The target is a squalene/phytoene synthase family protein from Betaproteobacteria.

Target sequence: DKMGLALQLTNIIRDVGEDARQGRIYLPIEEMQKFDVPANVIMQCKPTDNFAKLMQFQVDRARETYREAMLLLPAADKKSQKVGLIMSAIYYALLNEIDRDGAQNVLTYKIAIPSPRKKRIALKTWLFGFKP

Starting nanobody, numbered sequentially along its chain: QVQLVESGGGLVQPGGSLRLSCAASRSISSFLAMGWYRQAPGKERESVASHWYYGGTDYADSVKGRFTISRDNAKNTVYLQMNSLKPEDTAVYYCTTIDGLDRSRSWGQGTQVTVSS

The two are predicted to dock like this:
């Protein structure tokens, strides 16, 4: 399920810093190696240039995963799956905020979407669908 | 709370093979990881194999090359193919998951694997 993967990728991106403070890294190790980001960069909260590049890759891949999921979703399912699409739209908005803020900042703090904005996203998605 | 049901355990001779299955009560695409732990009598529970959301796998050194973990999202099932079994593989094998949202870990009730002549 491509949409499920997109949501998981967003959660992992949002929580890199929080997971690290719990002693855990959930980013793929092969990608950390590719971008030359050793585990201690993440565990010690050292937002290096290589870490920023790694996180931009994570954001870009997650964004493309949302787009692929929507292209694969039949039109009839888009109508019947509106509640699930509302969740997807909220998570996509979260991903956009992380990207706008600077994805490397997830190491230091966690971004959230305020409740009034979630409500506006839910209404827009209910009326007009989710278009990433 | 997710329910995890293991199957496929049993008695097998050294050098034999078994395939364990773990069926989840909900979509496994929602899990950060699924995997297998085992516990032999008088020993601590140890990690055997893990399958991560991005497709990556990890194995204990003692099983690397003999065991293969895989998943079937359509059946909400993860598998552990165990080849070239040794008496030291005798244990209760537990399926385990990590939830993607709250990071909580869930466990199955276990299935016995006995490797004996």
């Amino acid at each position: 399920d491509k949409m499920g993967l997109a949501l998981q990728l967003t959660n992992i991106i949002r929580d890199v810093g929080e997971d690290a403070r719990q002693g855990r890294i959930y980013l793929p190790i092969e990608e950390m190696q590719k971008f030359d980001v050793p585990a201690n960069v993440i565990m010690q909260c050292k937002p290096t240039d290589n870490f920023a590049k790694l996180m931009q890759f994570q954001v870009d891949r997650a964004r493309e995963t949302y787009r692929e999921a929507m292209l694969l979703l039949p039109a009839a399912d888009k109508k019947s799956q509106k509640v699930g699409l509302i969740m997807s739209a909220i998570y996509y908005a979260l991903l956009n905020e992380i990207d706008r803020d600077g994805a490397q900042n997830v190491l230091t703090y966690k971004i959230a979407i305020p409740s009034p904005r979630k409500k506006r996203i839910a209404l827009k998605t209910w009326l007009f669908g989710f278009k990433p | 709370q997710v329910q995890l049901v293991e199957s496929g355990g049993g008695l097998v001779q050294p050098g034999g093979s078994l395939r364990l299955s773990c069926a989840a009560s909900r979509s496994i695409s929602s899990f950060l990881a699924m995997g297998w732990y085992r516990q032999a009598p008088g020993k601590e529970r140890e990690s055997v194999a893990s399958h991560w959301y991005y497709g990556g796998t990890d194995y204990a050194d003692s099983v690397k090359g003999r065991f293969t973990i895989s998943r079937d999202n359509a059946k909400n099932t993860v598998y552990l193919q165990m080849n070239s079994l040794k008496p030291e593989d005798t244990a209760v094998y537990y399926c385990t998951t990590i939830d993607g949202l709250d990071r909580s870990r869930s466990w199955g009730q276990g299935t016995q694997v006995t490797v004996s002549s």

All structures and binding effects here are computed predictions, not laboratory measurements.

## D58F

Binder D58, in CDR2, has no lasting contact with the target, so what does D58F do? Predicted binding is essentially unchanged. The phenylalanine finds no steady partner either, and the starting nanobody remains the working design.

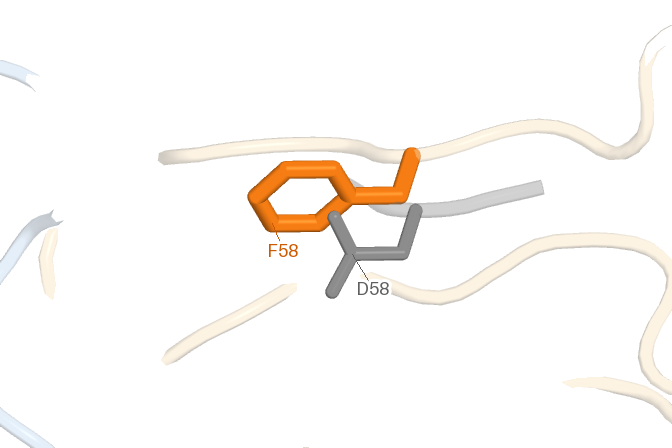
D58F, with the old side chain gray and the new one orange; target residues, blue elsewhere, are too distant to appear. Each close-up shows one of several predicted models, with close polar atoms joined by dashes; some don't hold up in repeat predictions, and the text doesn't count them.

## G100N

What about G100N, where a CDR3 glycine grazes target Q8 and N11? The mutant is predicted to bind about as tightly and is not kept. The asparagine rests against Q8 and hydrogen-bonds to N11, and binder Y53 reaches target L9, yet these contacts bring no evident benefit.

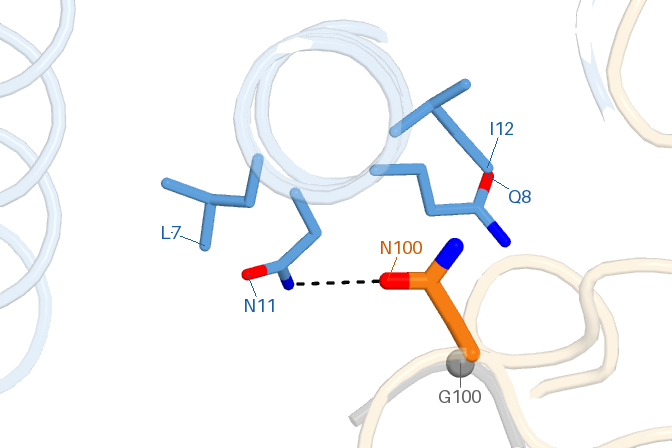
G100N beside target L7, Q8, N11 and I12.

## W52M

Binder W52 lies against target Y26. Can methionine do that job in W52M? The substitution is predicted to diminish binding sharply. No reliable bound arrangement emerges, perhaps because a flexible chain cannot replace the broad tryptophan ring.

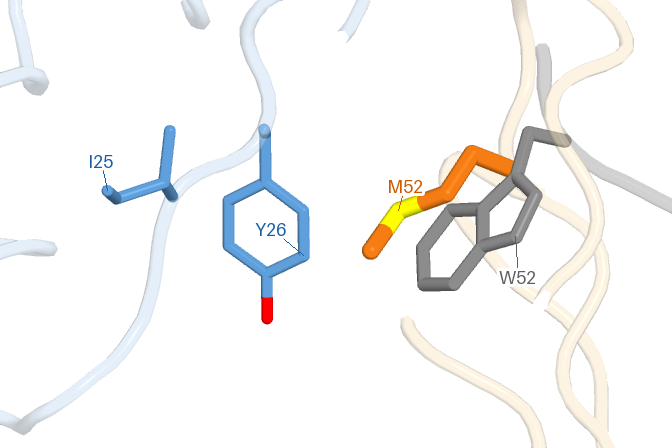
W52M near target I25 and Y26.

## S29K/F31L

In CDR1, S29 brushes target D1 and Q8, and F31 brushes Q8. What follows from S29K/F31L? The mutant is predicted to bind much more tightly and becomes the working design.

Both new residues still touch only lightly, K29 at target D1 and L5, and L31 at L5 and Q8, but the nanobody shifts. Binder W52 moves from target Y26 to L27 and P28, binder L32 and Y53 also leave Y26, and Y53 meets target L5. This reseating may explain the gain, though the pair cannot tell us which substitution is responsible.

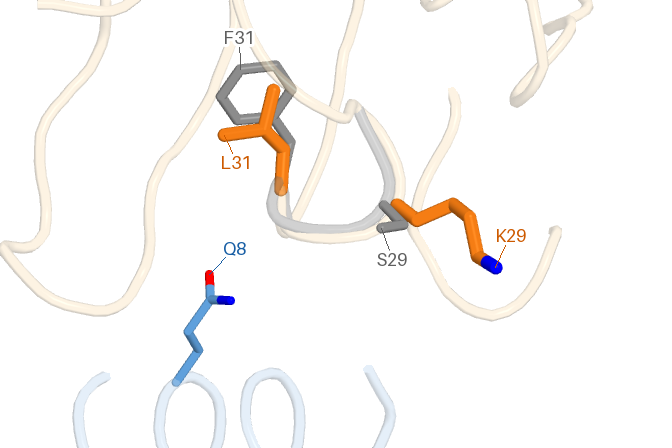
S29K/F31L near target Q8, with the old binder overlaid on the new pose.

## W52E

With binder W52 now against target L27 and P28, how does W52E fare? It is predicted to bind far more weakly, with no dependable pose. A charged carboxylate probably makes a poor cover for these nonpolar residues and, like methionine, lacks the large ring.

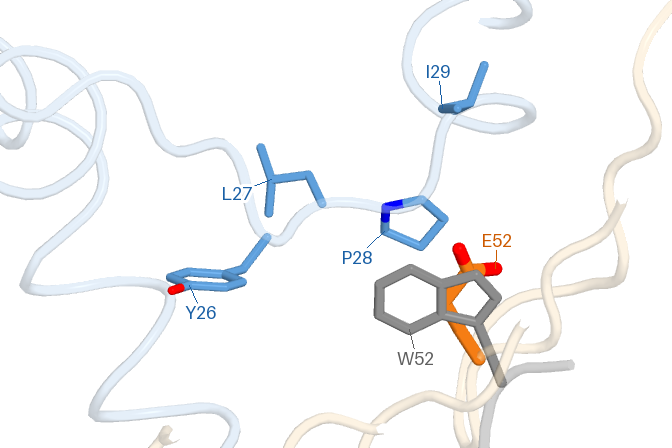
W52E overlaid on the earlier pose, beside target Y26, L27, P28 and I29.

## S30H/D58W

The backbone of binder S30 hydrogen-bonds to target Q8, while binder D58 now bonds to the backbone of target I29 and E30, despite E30's like charge. What does S30H/D58W do? It is predicted to diminish binding greatly, leaving the placement uncertain. Losing the aspartate's bonds, absent when D58F was tried, is a plausible cause, but histidine may contribute.

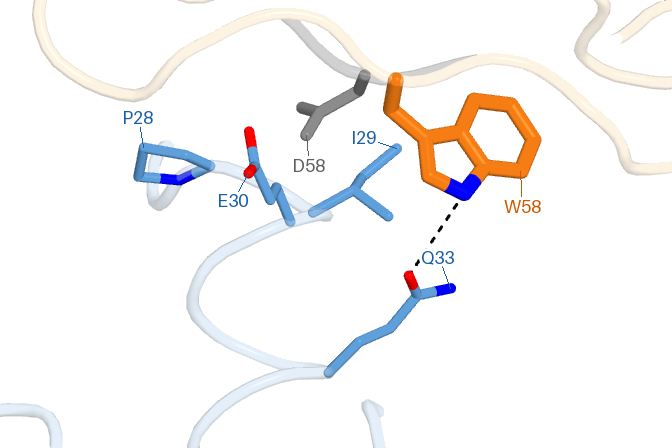
D58W beside target P28, I29, E30 and Q33.

## L32R

Binder L32 nestles against target L9 and I12. Does L32R suit that spot? The mutant is predicted to bind much more weakly. No convincing complex appears, probably because arginine brings length and charge to a hydrophobic patch on a helix.

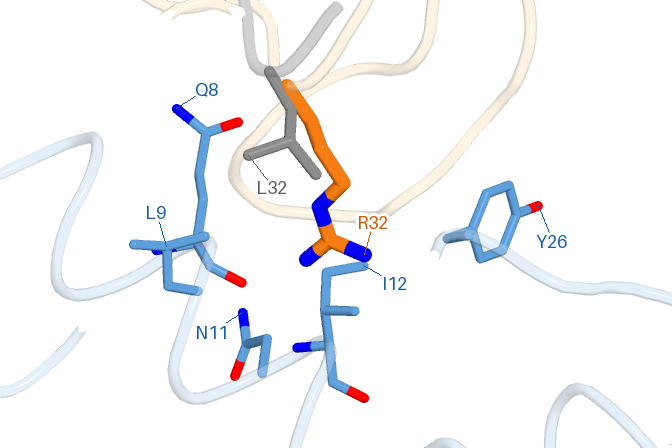
L32R overlaid on the earlier pose, near target Q8, L9, I12 and Y26.

## G100V

Binder G100 now hydrogen-bonds through its backbone to target Q8 and N11. What happens with G100V? Binding is predicted to be far weaker, and the pose is unresolved. Branched valine may crowd this close approach; asparagine was tolerated, but before the nanobody shifted.

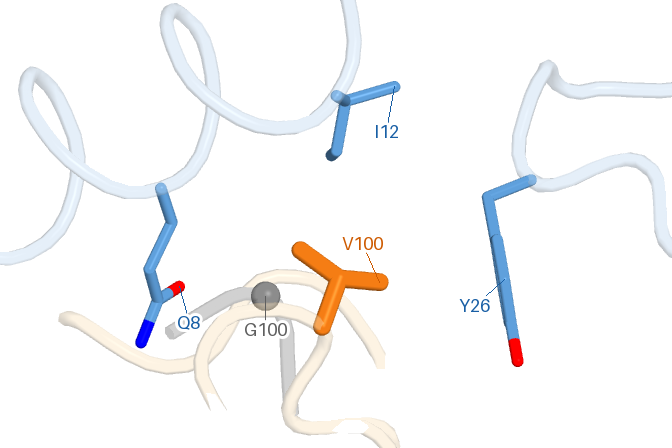
G100V near target Q8, I12 and Y26.

## Y54G/I98D

Binder Y54 contacts target P28 and R61 and hydrogen-bonds to E31, while binder I98 leans on target Y26. Where does Y54G/I98D lead? It is predicted to diminish binding severely, with no trustworthy pose. Either the missing ring or the new charge could be responsible.

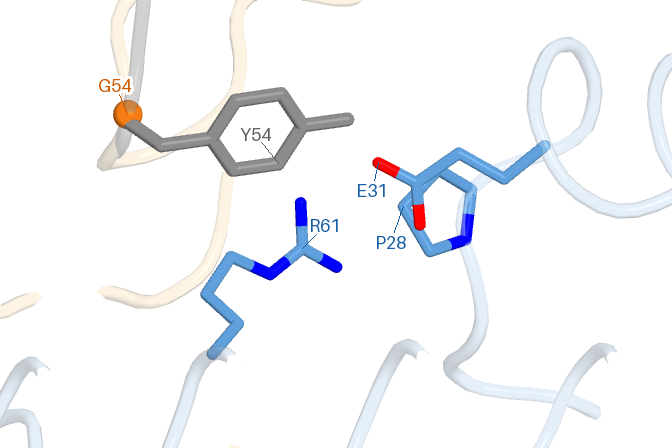
Y54G overlaid on the earlier pose, near target P28, E31 and R61.

## L32E

Return to binder L32, against target L9 and I12. Does a negative charge, L32E, behave differently from a positive one? This mutant too is predicted to bind far more weakly and cannot be placed reliably. Losses with both charges suggest that the patch needs a nonpolar partner.

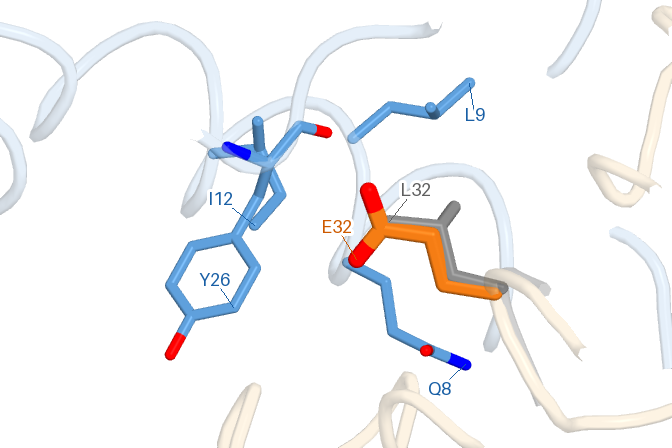
L32E overlaid on the earlier pose, near target Q8, L9, I12 and Y26.

## K29S

Binder K29 only skims target D1 and L5. What if K29S restores the serine? The substitution is predicted to boost binding, and this mutant becomes the working design. Serine grazes L5, and binder Y53 gains a hydrogen bond to target T65, which may help. With F31L now standing alone, the earlier gain evidently does not need lysine.

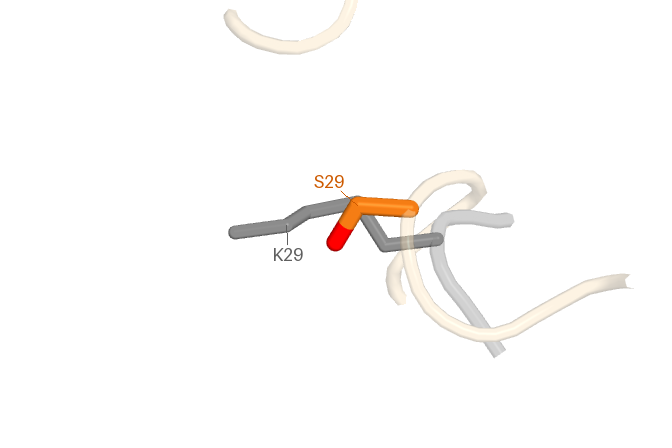
K29S, with no target residue near enough to draw.

## I98D

What does I98D do by itself, where the binder's isoleucine meets target Y26? It is predicted to diminish binding greatly. Aspartate still touches Y26, and binder L101 gains target L7, but holding a charge against an aromatic ring probably costs favorable hydration. This could account for the Y54G/I98D result, leaving the effect of Y54G unknown.

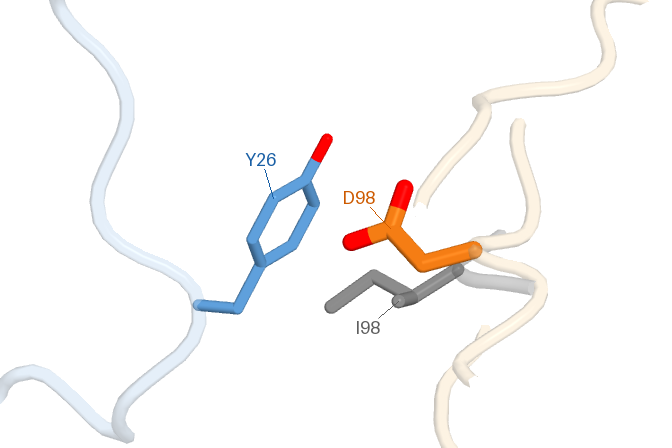
I98D beside target Y26.

## T57G/R103N

Binder T57 hardly reaches target E30. Binder R103 forms salt bridges with target D15, E18 and D19, lies along N11, I12 and Y26, and makes a backbone hydrogen bond to Y26, though the target's positive R14 and R24 are close. How does T57G/R103N fare?

It is predicted to bind much more weakly, with no settled pose. Lost salt bridges are the likeliest reason, although the two substitutions are not separated.

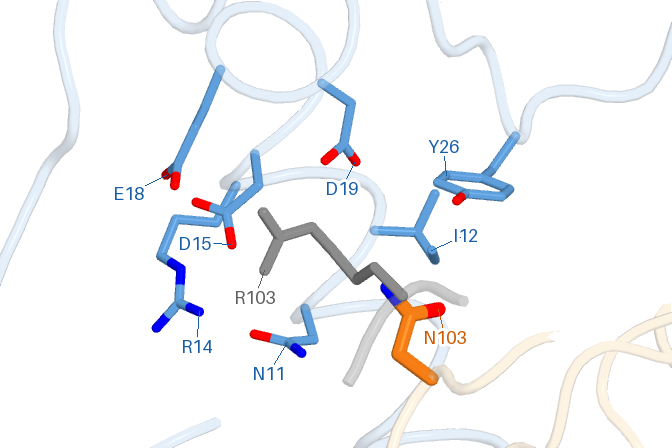
R103N overlaid on the earlier pose, near target D15, E18, D19 and Y26.

## R103K

Can lysine, in R103K, take over those contacts with the target's acidic cluster? The mutant is predicted to bind more weakly. Lysine keeps target D15, D19, I12 and Y26, but loses N11, the E18 bridge and the hydrogen bond to Y26. New contacts from binder Y54, T57 and L101 do not compensate, suggesting that arginine's broad, forked tip matters beyond its charge.

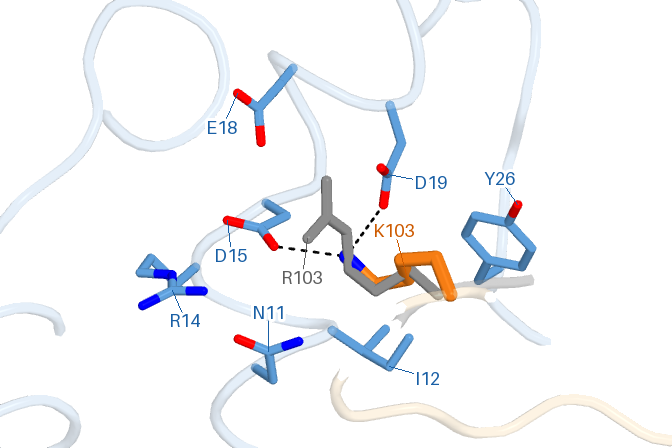
R103K near target N11, I12, D15, E18, D19 and Y26.

## A33I/Y53V

Binder A33 has no steady partner, whereas Y53 touches target L5, L9 and R61 and hydrogen-bonds to T65. What comes of A33I/Y53V? The pair is predicted to diminish binding.

Isoleucine reaches target Y26, but valine retains only L5. Binder W52 trades target L27 for L9 and R61, and binder Y54 and D58 lose their bonds to target E31 and I29. Removing the ring may unsettle CDR2, though isoleucine could share the blame.

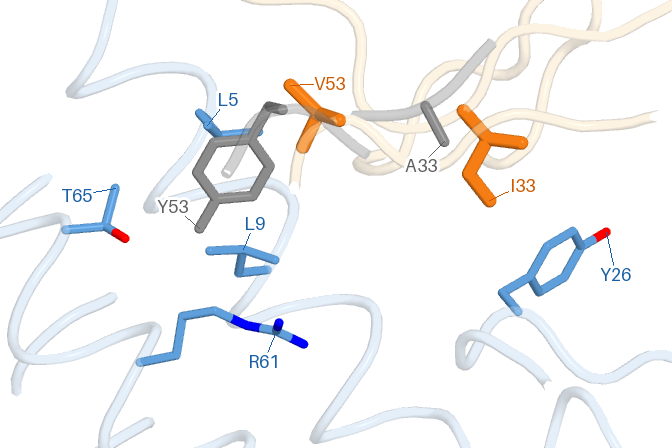
A33I/Y53V among target L5, L9, Y26, R61 and T65.

## Y53W/L101E

Binder Y53 spans target L5, L9, R61 and T65, while L101 rests on target Q8 and bonds through its backbone to N11. What does Y53W/L101E bring? The mutant is predicted to bind far more weakly.

The nanobody shifts: tryptophan contacts target L5, L9, I12 and P28 and bonds to the Y26 backbone, while glutamate bonds to N11 but leaves Q8. Binder L32 and W52 return to target Y26. This resemblance to the starting pose may explain the loss, but neither substitution is isolated.

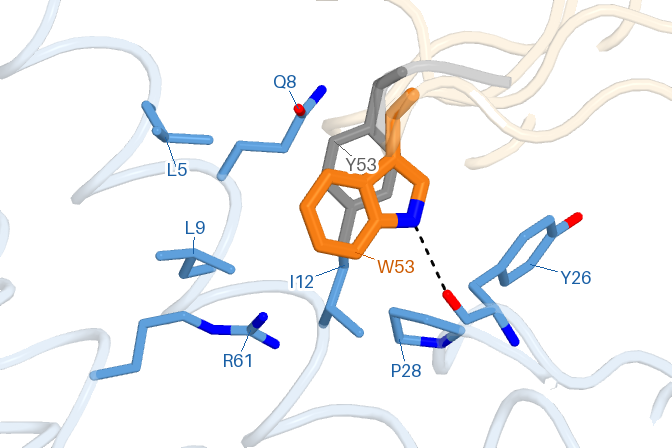
Y53W near target L5, L9, I12, Y26 and P28, with the old binder overlaid on the new pose.

## L31I/S104T

Binder L31 and S104 lightly touch target L5 and Y26, respectively. Does L31I/S104T matter? Predicted binding stays about level, and the working design is unchanged. Both glancing contacts persist and binder L101 gains target L7, so these similar side chains seem tolerated.

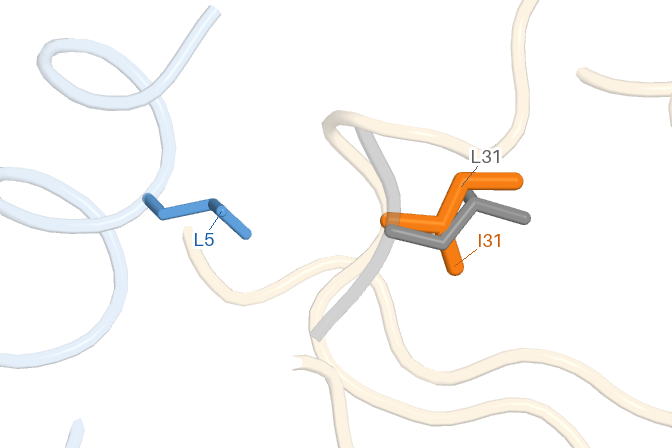
L31I beside target L5.

## G100R/S104G

Binder G100 bonds through its backbone to target Q8 and N11, and S104 skims target Y26. What is the effect of G100R/S104G? It is predicted to diminish binding steeply, and no credible pose results. Crowding at position 100 would agree with G100V, though a second change that may loosen the loop clouds the inference.

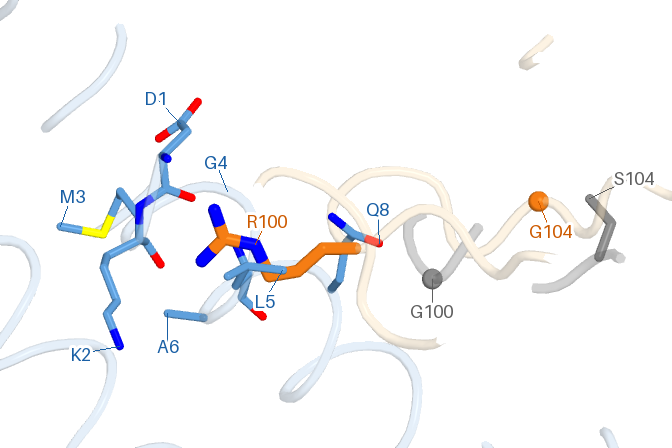
G100R/S104G overlaid on the earlier pose, with target D1 through A6 and Q8.

## What the target wants

The best design overall carries only F31L and is predicted to bind much more tightly than the start, with a confidently modelled interface.

Final sequence: QVQLVESGGGLVQPGGSLRLSCAASRSISSLLAMGWYRQAPGKERESVASHWYYGGTDYADSVKGRFTISRDNAKNTVYLQMNSLKPEDTAVYYCTTIDGLDRSRSWGQGTQVTVSS

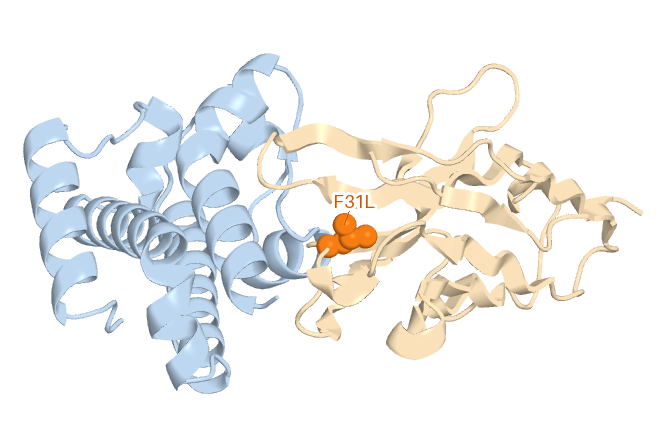
The final complex, with the target pale blue, the binder pale orange and F31L as orange spheres.

The predictions favor an aliphatic residue over phenylalanine at binder position 31. Its own light contact does not explain the gain, which probably comes from how the loops settle.

In that pose, they favor nonpolar binder residues: L32 against target I12, I98 against Y26, and the large W52 ring over L27 and P28. In CDR3, they favor arginine at 103 for target D15, E18 and D19, and glycine at 100 for backbone bonds to target Q8 and N11, supported by binder S30 and L101. Binder Y53, Y54 and D58 add hydrogen bonds to target T65, E31 and the I29–E30 backbone, respectively, though their individual importance is less certain.

The changes to avoid, by these predictions, are charge at 32, 52 or 98, loss of the ring at 52, bulk at 100, and even lysine at 103. Extra contacts alone do not ensure tighter predicted binding.